The target is a flavodoxin-like domain-containing protein from Bacillota.

Target sequence: MKYAVVYCSHTGNTKRVAEAIAQVIPAEDMLYFGIPDMDATKDADVIFAGFWTDKGSCPSALLDYFSSLHNKQIVLFGTCGFGGSAEYYDMILQRVSAFIEDDCTYVDGFMCQGKMPMELRERYERAKEDPKKIERILDNFDMALSHPDENDLRQAKAFTQIILRSIA

Starting minibinder sequence: SMKETIKKLRKEANELVEKYKALPLDTPLDELFDLGYEAGEFFARAIEALPKANKKQKKQLRKIMYKVHKAVAKRGKEILGF

Co-folded model of the target and the binder:
Amino acid sequence: MKYAVVYCSHTGNTKRVAEAIAQVIPAEDMLYFGIPDMDATKDADVIFAGFWTDKGSCPSALLDYFSSLHNKQIVLFGTCGFGGSAEYYDMILQRVSAFIEDDCTYVDGFMCQGKMPMELRERYERAKEDPKKIERILDNFDMALSHPDENDLRQAKAFTQIILRSIA
Amino acid sequence: SMKETIKKLRKEANELVEKYKALPLDTPLDELFDLGYEAGEFFARAIEALPKANKKQKKQLRKIMYKVHKAVAKRGKEILGF
């Protein structure tokens, strides 16, 4: 099995998760680590594809990359600024996986929280909306600041170990 | 029928795209998030339809979803700054 890890990252959150995943994959089996690149990943059997999102969206560059993939096994990973339940993370993964072509296989996915841009926090602080709602949003923002944390990265590695055993 | 489902979803997608294009840059965050919820419900319906669609219809559904995705991403970035 030959592997590639691709990611779209804004603030480095998704890159940190991608780095943790790459540590688990045997170096001799790793063909590529970086931004989506069809030529660099054409010989990979399994693509780990990572994205950053808030509100269930991912970068268009990732979706464009998916349209070029054929006969691949695809593992998704992502970071989300708004913390959520496992059900919310599954909804995001389902939405992104819907763009994977029929000759590819969506294997599984991993999501964790990631820090949001400070410009957004400043906008919430000045918003003229319900103070209790704004307080909850700012609390989420502050919780997200430490993410991805060491526990998140450990979970990404454990997830990857399970994936490698299931497809090996 | 899947033909009628796709026609309805295409109409919903076009309406969502126009709603996103019409948002002012100073749109209140609550209003942006409410529209985001509406888009989320559209995606859920489109995803539910995918396994029931043939290959040609799946390409149509993905194109319709991508259109909404682009509008959400573009306008969300313009309003939120990322």

Every structure and every effect on binding described here is computed, not measured.

The first step makes three changes to the starting binder, L29F, I47L and Y66H, and predicted binding drops. On the binder's second helix, F29 extends beyond target Y124 to R123, A127 and E129, while L47 adds target Q94 and A98 to its contact with R95. On the third helix, H66 still lies against target L63 and F99 but lacks the tyrosine's hydrogen bond to D64. That loss may outweigh the added contacts, although the changes are not tested separately. The starting design remains the parent sequence, on which the next step builds.

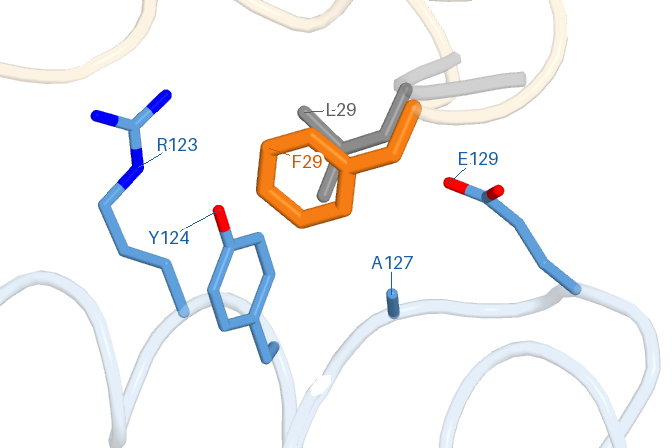
L29F near target R123, Y124, A127 and E129, with the old side chain in gray, the new one in orange and target residues in blue. The close-ups each come from a single predicted structure, whose polar contacts are dashed; the description keeps to bonds found in a majority of the models.

The predicted effect of F33Y on target engagement is a large improvement over the parent sequence. The phenylalanine, on the second helix, rests against target K55 and Y124. Tyrosine gives up the K55 contact but stays against Y124 and now hydrogen-bonds to it. Binder V72 and the backbone of binder F82 engage target K55 instead. The added hydroxyl probably helps by supplying a polar bond without sacrificing the ring. F33Y is carried forward.

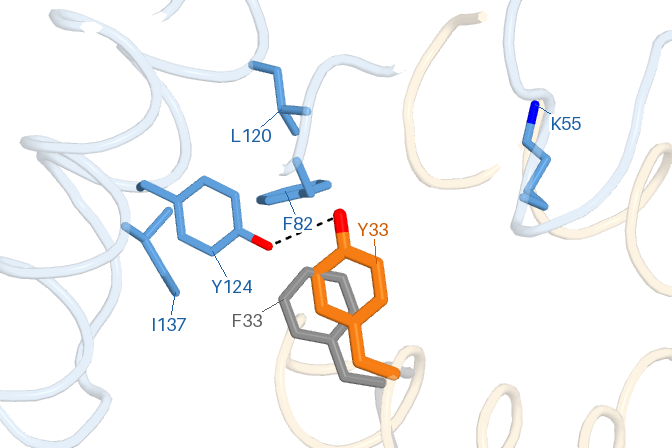
F33Y among target K55, F82, L120, Y124 and I137.

P28R and K63A together are predicted to be beneficial for binding. Binder P28, in a loop, only grazes target E129, and in this model R28 has no lasting partner. Position 63, on the third helix, has none before or after. Elsewhere, binder H69 gains a hydrogen bond to target S57, while binder D30 loses its salt bridge to target K133. These contacts do not readily explain the gain. Both changes join the parent sequence.

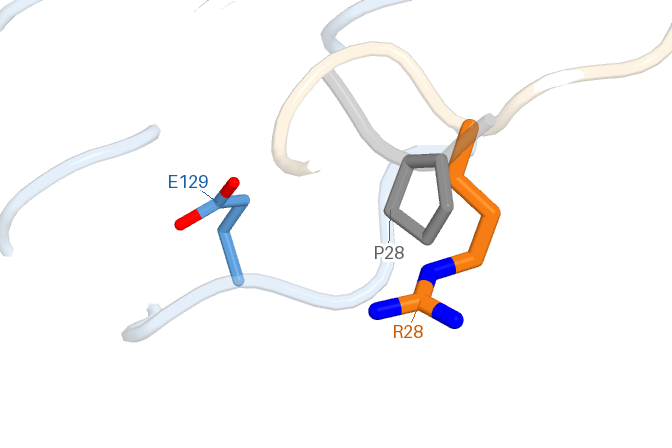
P28R shown with target E129.

For D30S, L32Y and F82Y, the predicted outcome is a gain of affinity. On the second helix, D30 holds a negative charge near target E129, whereas serine hydrogen-bonds to that glutamate, plausibly turning repulsion into attraction. Binder Y32 merely brushes target K55. At the binder's C-terminus, Y82 retains the contacts with target H10, W52, K55 and L120 and adds P117. Binder D26 also forms a salt bridge with target K128. No single change can be credited, and all three are kept.

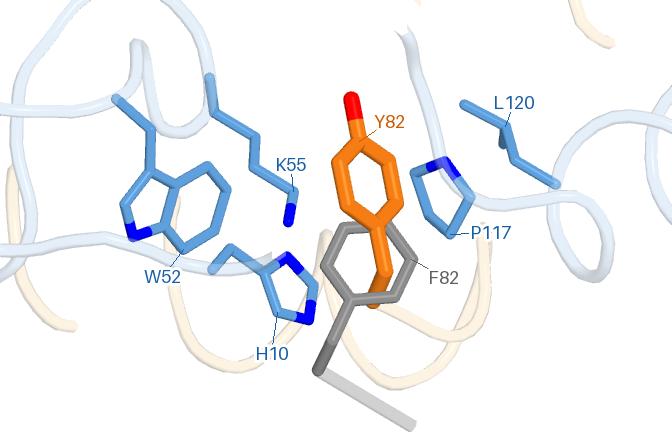
Binder change F82Y beside target H10, W52, K55, P117 and L120.

Modelling I47M, V72F and L80V against the target places the variant far below the parent sequence. M47 reaches target Q94 as well as R95 and A98. On the third helix, F72 adds target S57 to its K55 contact, and the shorter V80 still meets target L120. Farther away, however, binder D26 and L29 lose contacts with the target loop at K128 and E129. The altered side-chain sizes may seat the binder less well against that loop, and the changes are dropped.

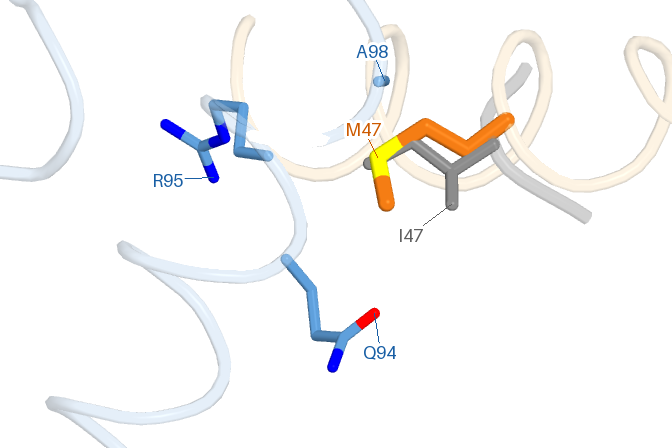
I47M next to target Q94, R95 and A98.

Given I79D, predicted binding to the target falls sharply. Near the end of the third helix, I79 hydrogen-bonds to target R123 through its backbone. Aspartate preserves that bond and adds a salt bridge to the same arginine. Yet binder V72 loses target K55, and binder Y82 loses both its packing against target W52 and its backbone bond to K55. The new charge pair seems a poor exchange for the disturbed C-terminal contacts, so I79 stays.

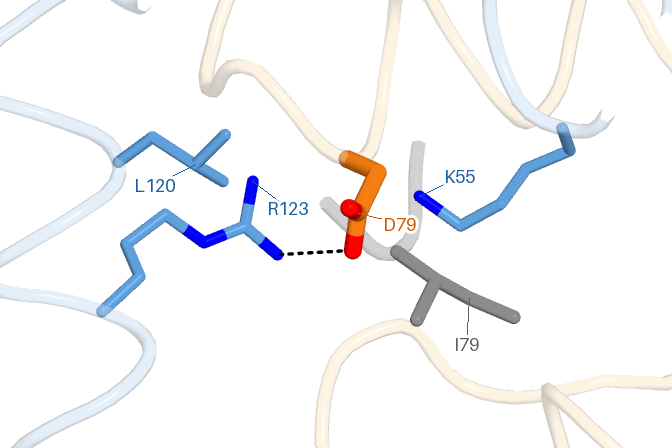
I79D with target K55, L120 and R123.

The computed effect of Y66G with Y82W is greatly reduced target engagement. Glycine has no side chain to reach target L63 or D64, makes only faint contact with F99, and generally destabilizes helices. The bulkier W82 still touches target W52 and forms a backbone hydrogen bond with H10, but lets go of P117, L120 and K55. Two separate patches lose contacts at once, so either change could be responsible.

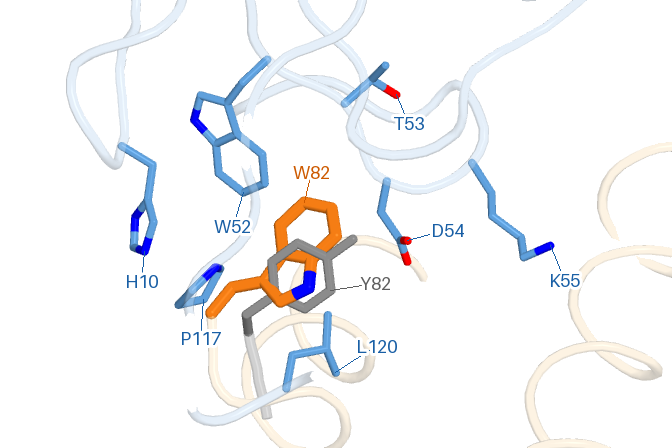
Y82W amid target H10, W52, K55, P117 and L120.

R28S with I47K is expected to be highly detrimental to binding. In the current parent sequence, R28 lies along target K128 and forms a salt bridge with E129, while serine scarcely reaches that glutamate. K47 trades the isoleucine's packing against target R95 for hydrogen bonds to Q94 and S97, and the whole binder shifts on the target. Both the missing salt bridge and a positive charge placed near target R95 could contribute.

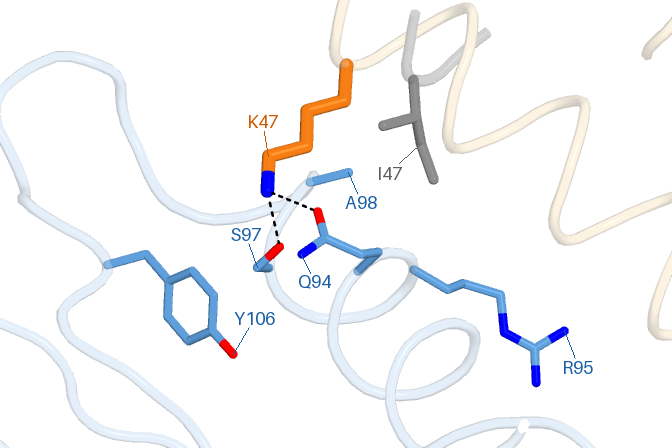
I47K near target Q94, R95, S97 and A98.

For M65F with L80I, the prediction is a large loss of affinity. Both sit on the third helix, where M65 contacts target F99 and L80 contacts target L120. The variant cannot be placed reliably on the target, so there are no new contacts to interpret. Both changes preserve hydrophobicity, which suggests that shape matters at one or both sites: phenylalanine is more rigid than methionine, and isoleucine branches closer to the backbone than leucine.

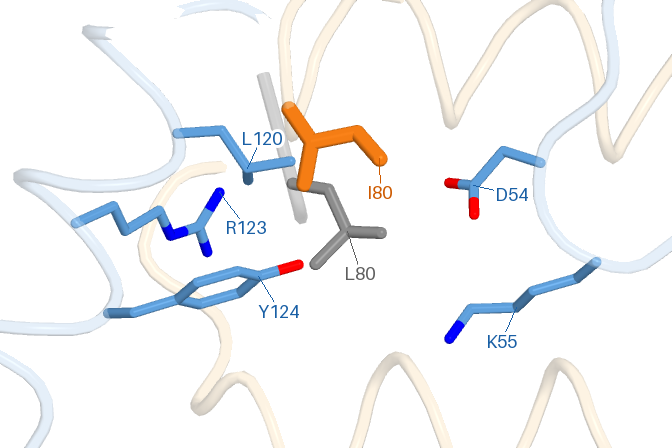
L80I with target D54, K55, L120, R123 and Y124.

The prediction for L29D, Y66Q and K77Y puts the variant below the parent sequence. Binder L29 nestles against target Y124, A127 and E129, whereas aspartate makes only a backbone hydrogen bond to E129. Q66 keeps target L63 but loses F99 and D64. Position 77, on the third helix, only skims target K55 with either side chain. Lost nonpolar packing at binder positions 29 and 66 is a likely explanation.

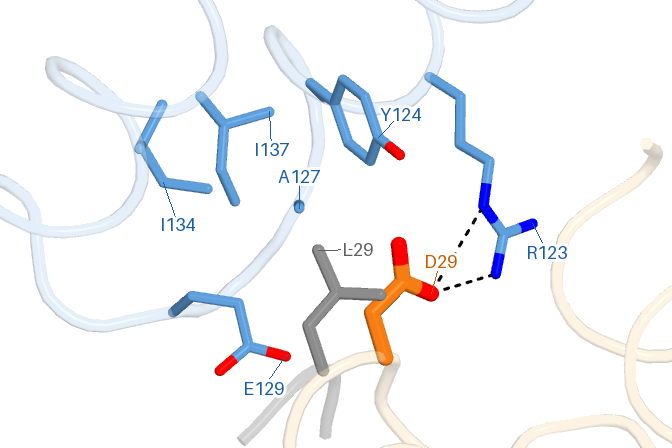
L29D beside target R123, Y124, A127 and E129.

With Y66K alone, modelled binding drops. Lysine replaces the tyrosine's hydrogen bond to target D64 with a salt bridge and still touches F99, but no longer covers L63. Nearby, binder H69 loses its hydrogen bonds to target S57 and S60. This step isolates position 66, and suggests that a complementary charge cannot substitute for a ring that spans the hydrophobic patch while bonding to its acidic edge.

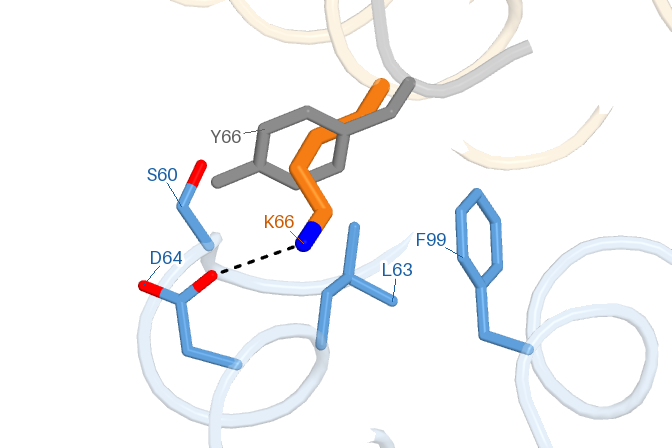
Y66K with target S60, L63, D64 and F99.

Under Y66N and L80Y, predicted target engagement is much reduced. The short asparagine retains target F99 but reaches neither L63 nor D64. Y80 adds target R123 to its contact with L120, while binder D26 and L29 lose contacts with target K128. The result fits a preference for tyrosine at position 66, though the larger residue at 80 may share the blame.

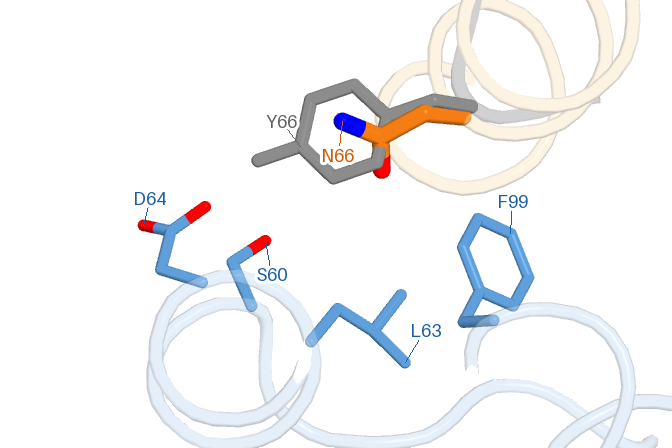
Y66N with target S60, L63, D64 and F99.

D26Q, S30N and V72D are predicted to be very harmful to binding. In the binder loop, neutral Q26 forfeits the salt bridge to target K128. N30 still hydrogen-bonds to target E129 and also touches K133, and D72 gains a salt bridge with target K55. Meanwhile, binder L29 exchanges target A127, K128 and E129 for L120 and R123. A loosened hold on that target loop may cost more than the new charge pair returns.

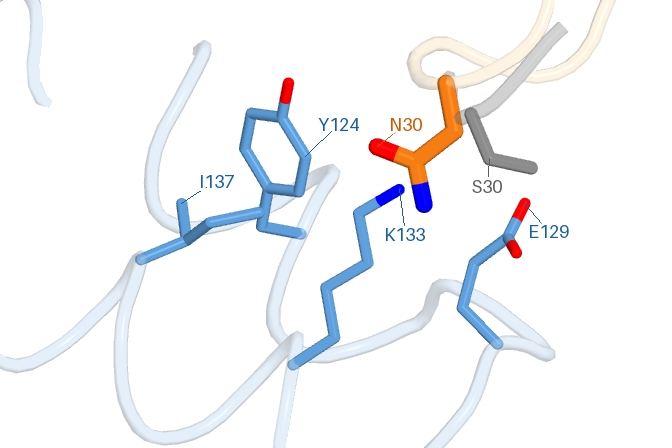
S30N near target Y124, E129, K133 and I137, with the old binder overlaid on the new pose.

For L29V with Y33R, the computed outcome is a loss of affinity. The smaller valine still meets target Y124, but no longer packs against A127 or E129, and its backbone bond moves from K128 to E129. R33 maintains a hydrogen bond to target Y124 and adds contact with the target's F82. Binder D26 loses its salt bridge to target K128, so weaker contact with that loop is again a possible cause.

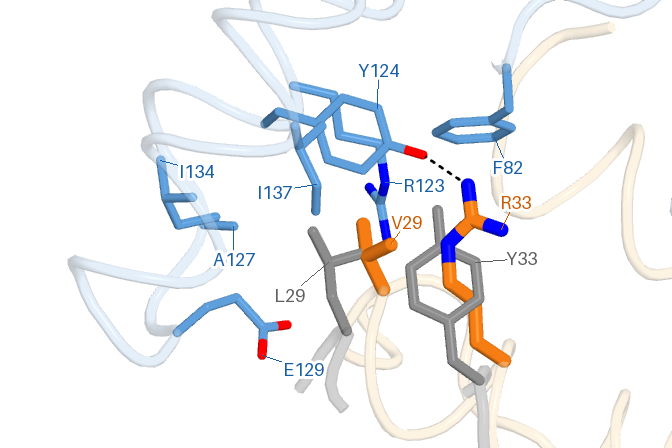
L29V and Y33R among target F82, R123, Y124, A127 and E129.

Modelling L25E, R62V and M65E places the variant far below the parent sequence. Binder L25, in a loop, has only marginal contact with target R123. R62, on the third helix, hydrogen-bonds to the target backbone at A98 and I100, pairs with E101 and D102, and joins binder M65 against target F99. The variant has no dependable bound arrangement to inspect. Removing the arginine and putting a negative charge beside a hydrophobic patch with acidic neighbors could plausibly undo this end of the interface.

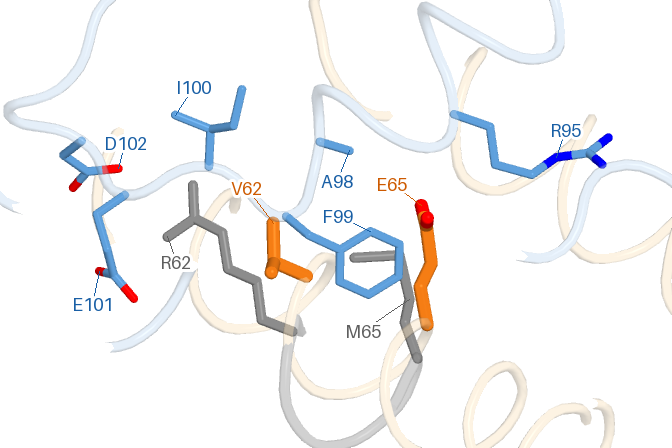
R62V and M65E with target A98, F99, I100, E101 and D102.

The best design overall carries P28R, D30S, L32Y, F33Y, K63A and F82Y. It has a confidently modelled interface and is predicted to bind far better than the starting design.

Final sequence: SMKETIKKLRKEANELVEKYKALPLDTRLSEYYDLGYEAGEFFARAIEALPKANKKQKKQLRAIMYKVHKAVAKRGKEILGY

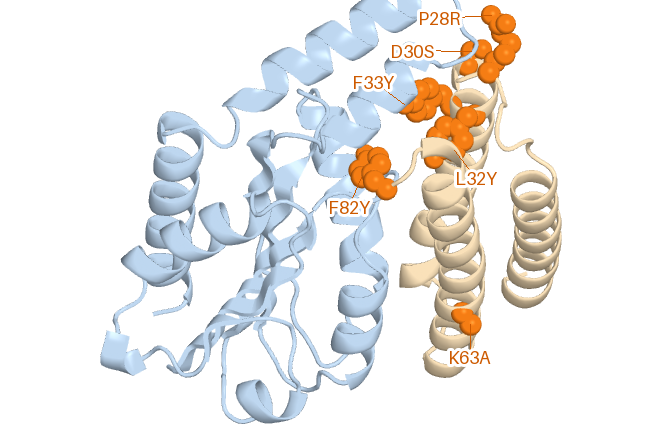
The whole final complex, with the target in pale blue, the binder in pale orange and the changed side chains as orange spheres.

Around target Y124 and the loop from A127 to E129, the predictions favor tyrosine at binder position 33, the only change that shows a benefit on its own. They also favor leucine at 29 for packing and a small, neutral hydrogen-bonding residue at 30, with binder D26 and R28 complementing target K128 and E129. These latter preferences come from combined changes and are less certain.

Around target L63 and F99, the predictions favor hydrophobic packing edged with polar bonds. Binder Y66 covers both residues and reaches target D64, and every variant replacing it fares worse. The best model supports it with a flexible M65, a hydrogen-bonding H69, a nonpolar I47 against target R95 and A98, and positive K58 and R62 facing target D102. Toward the binder's C-terminus, it keeps aliphatic V72, I79 and L80, and sets the ring of Y82 against target H10, W52, P117 and L120.

The predictions argue against charging or resizing these nonpolar positions, and against changes that loosen contact with target K128. New salt bridges from binder positions 66, 72 and 79 all appear in poorer variants, so a new contact is best weighed against what the rest of the interface gives up.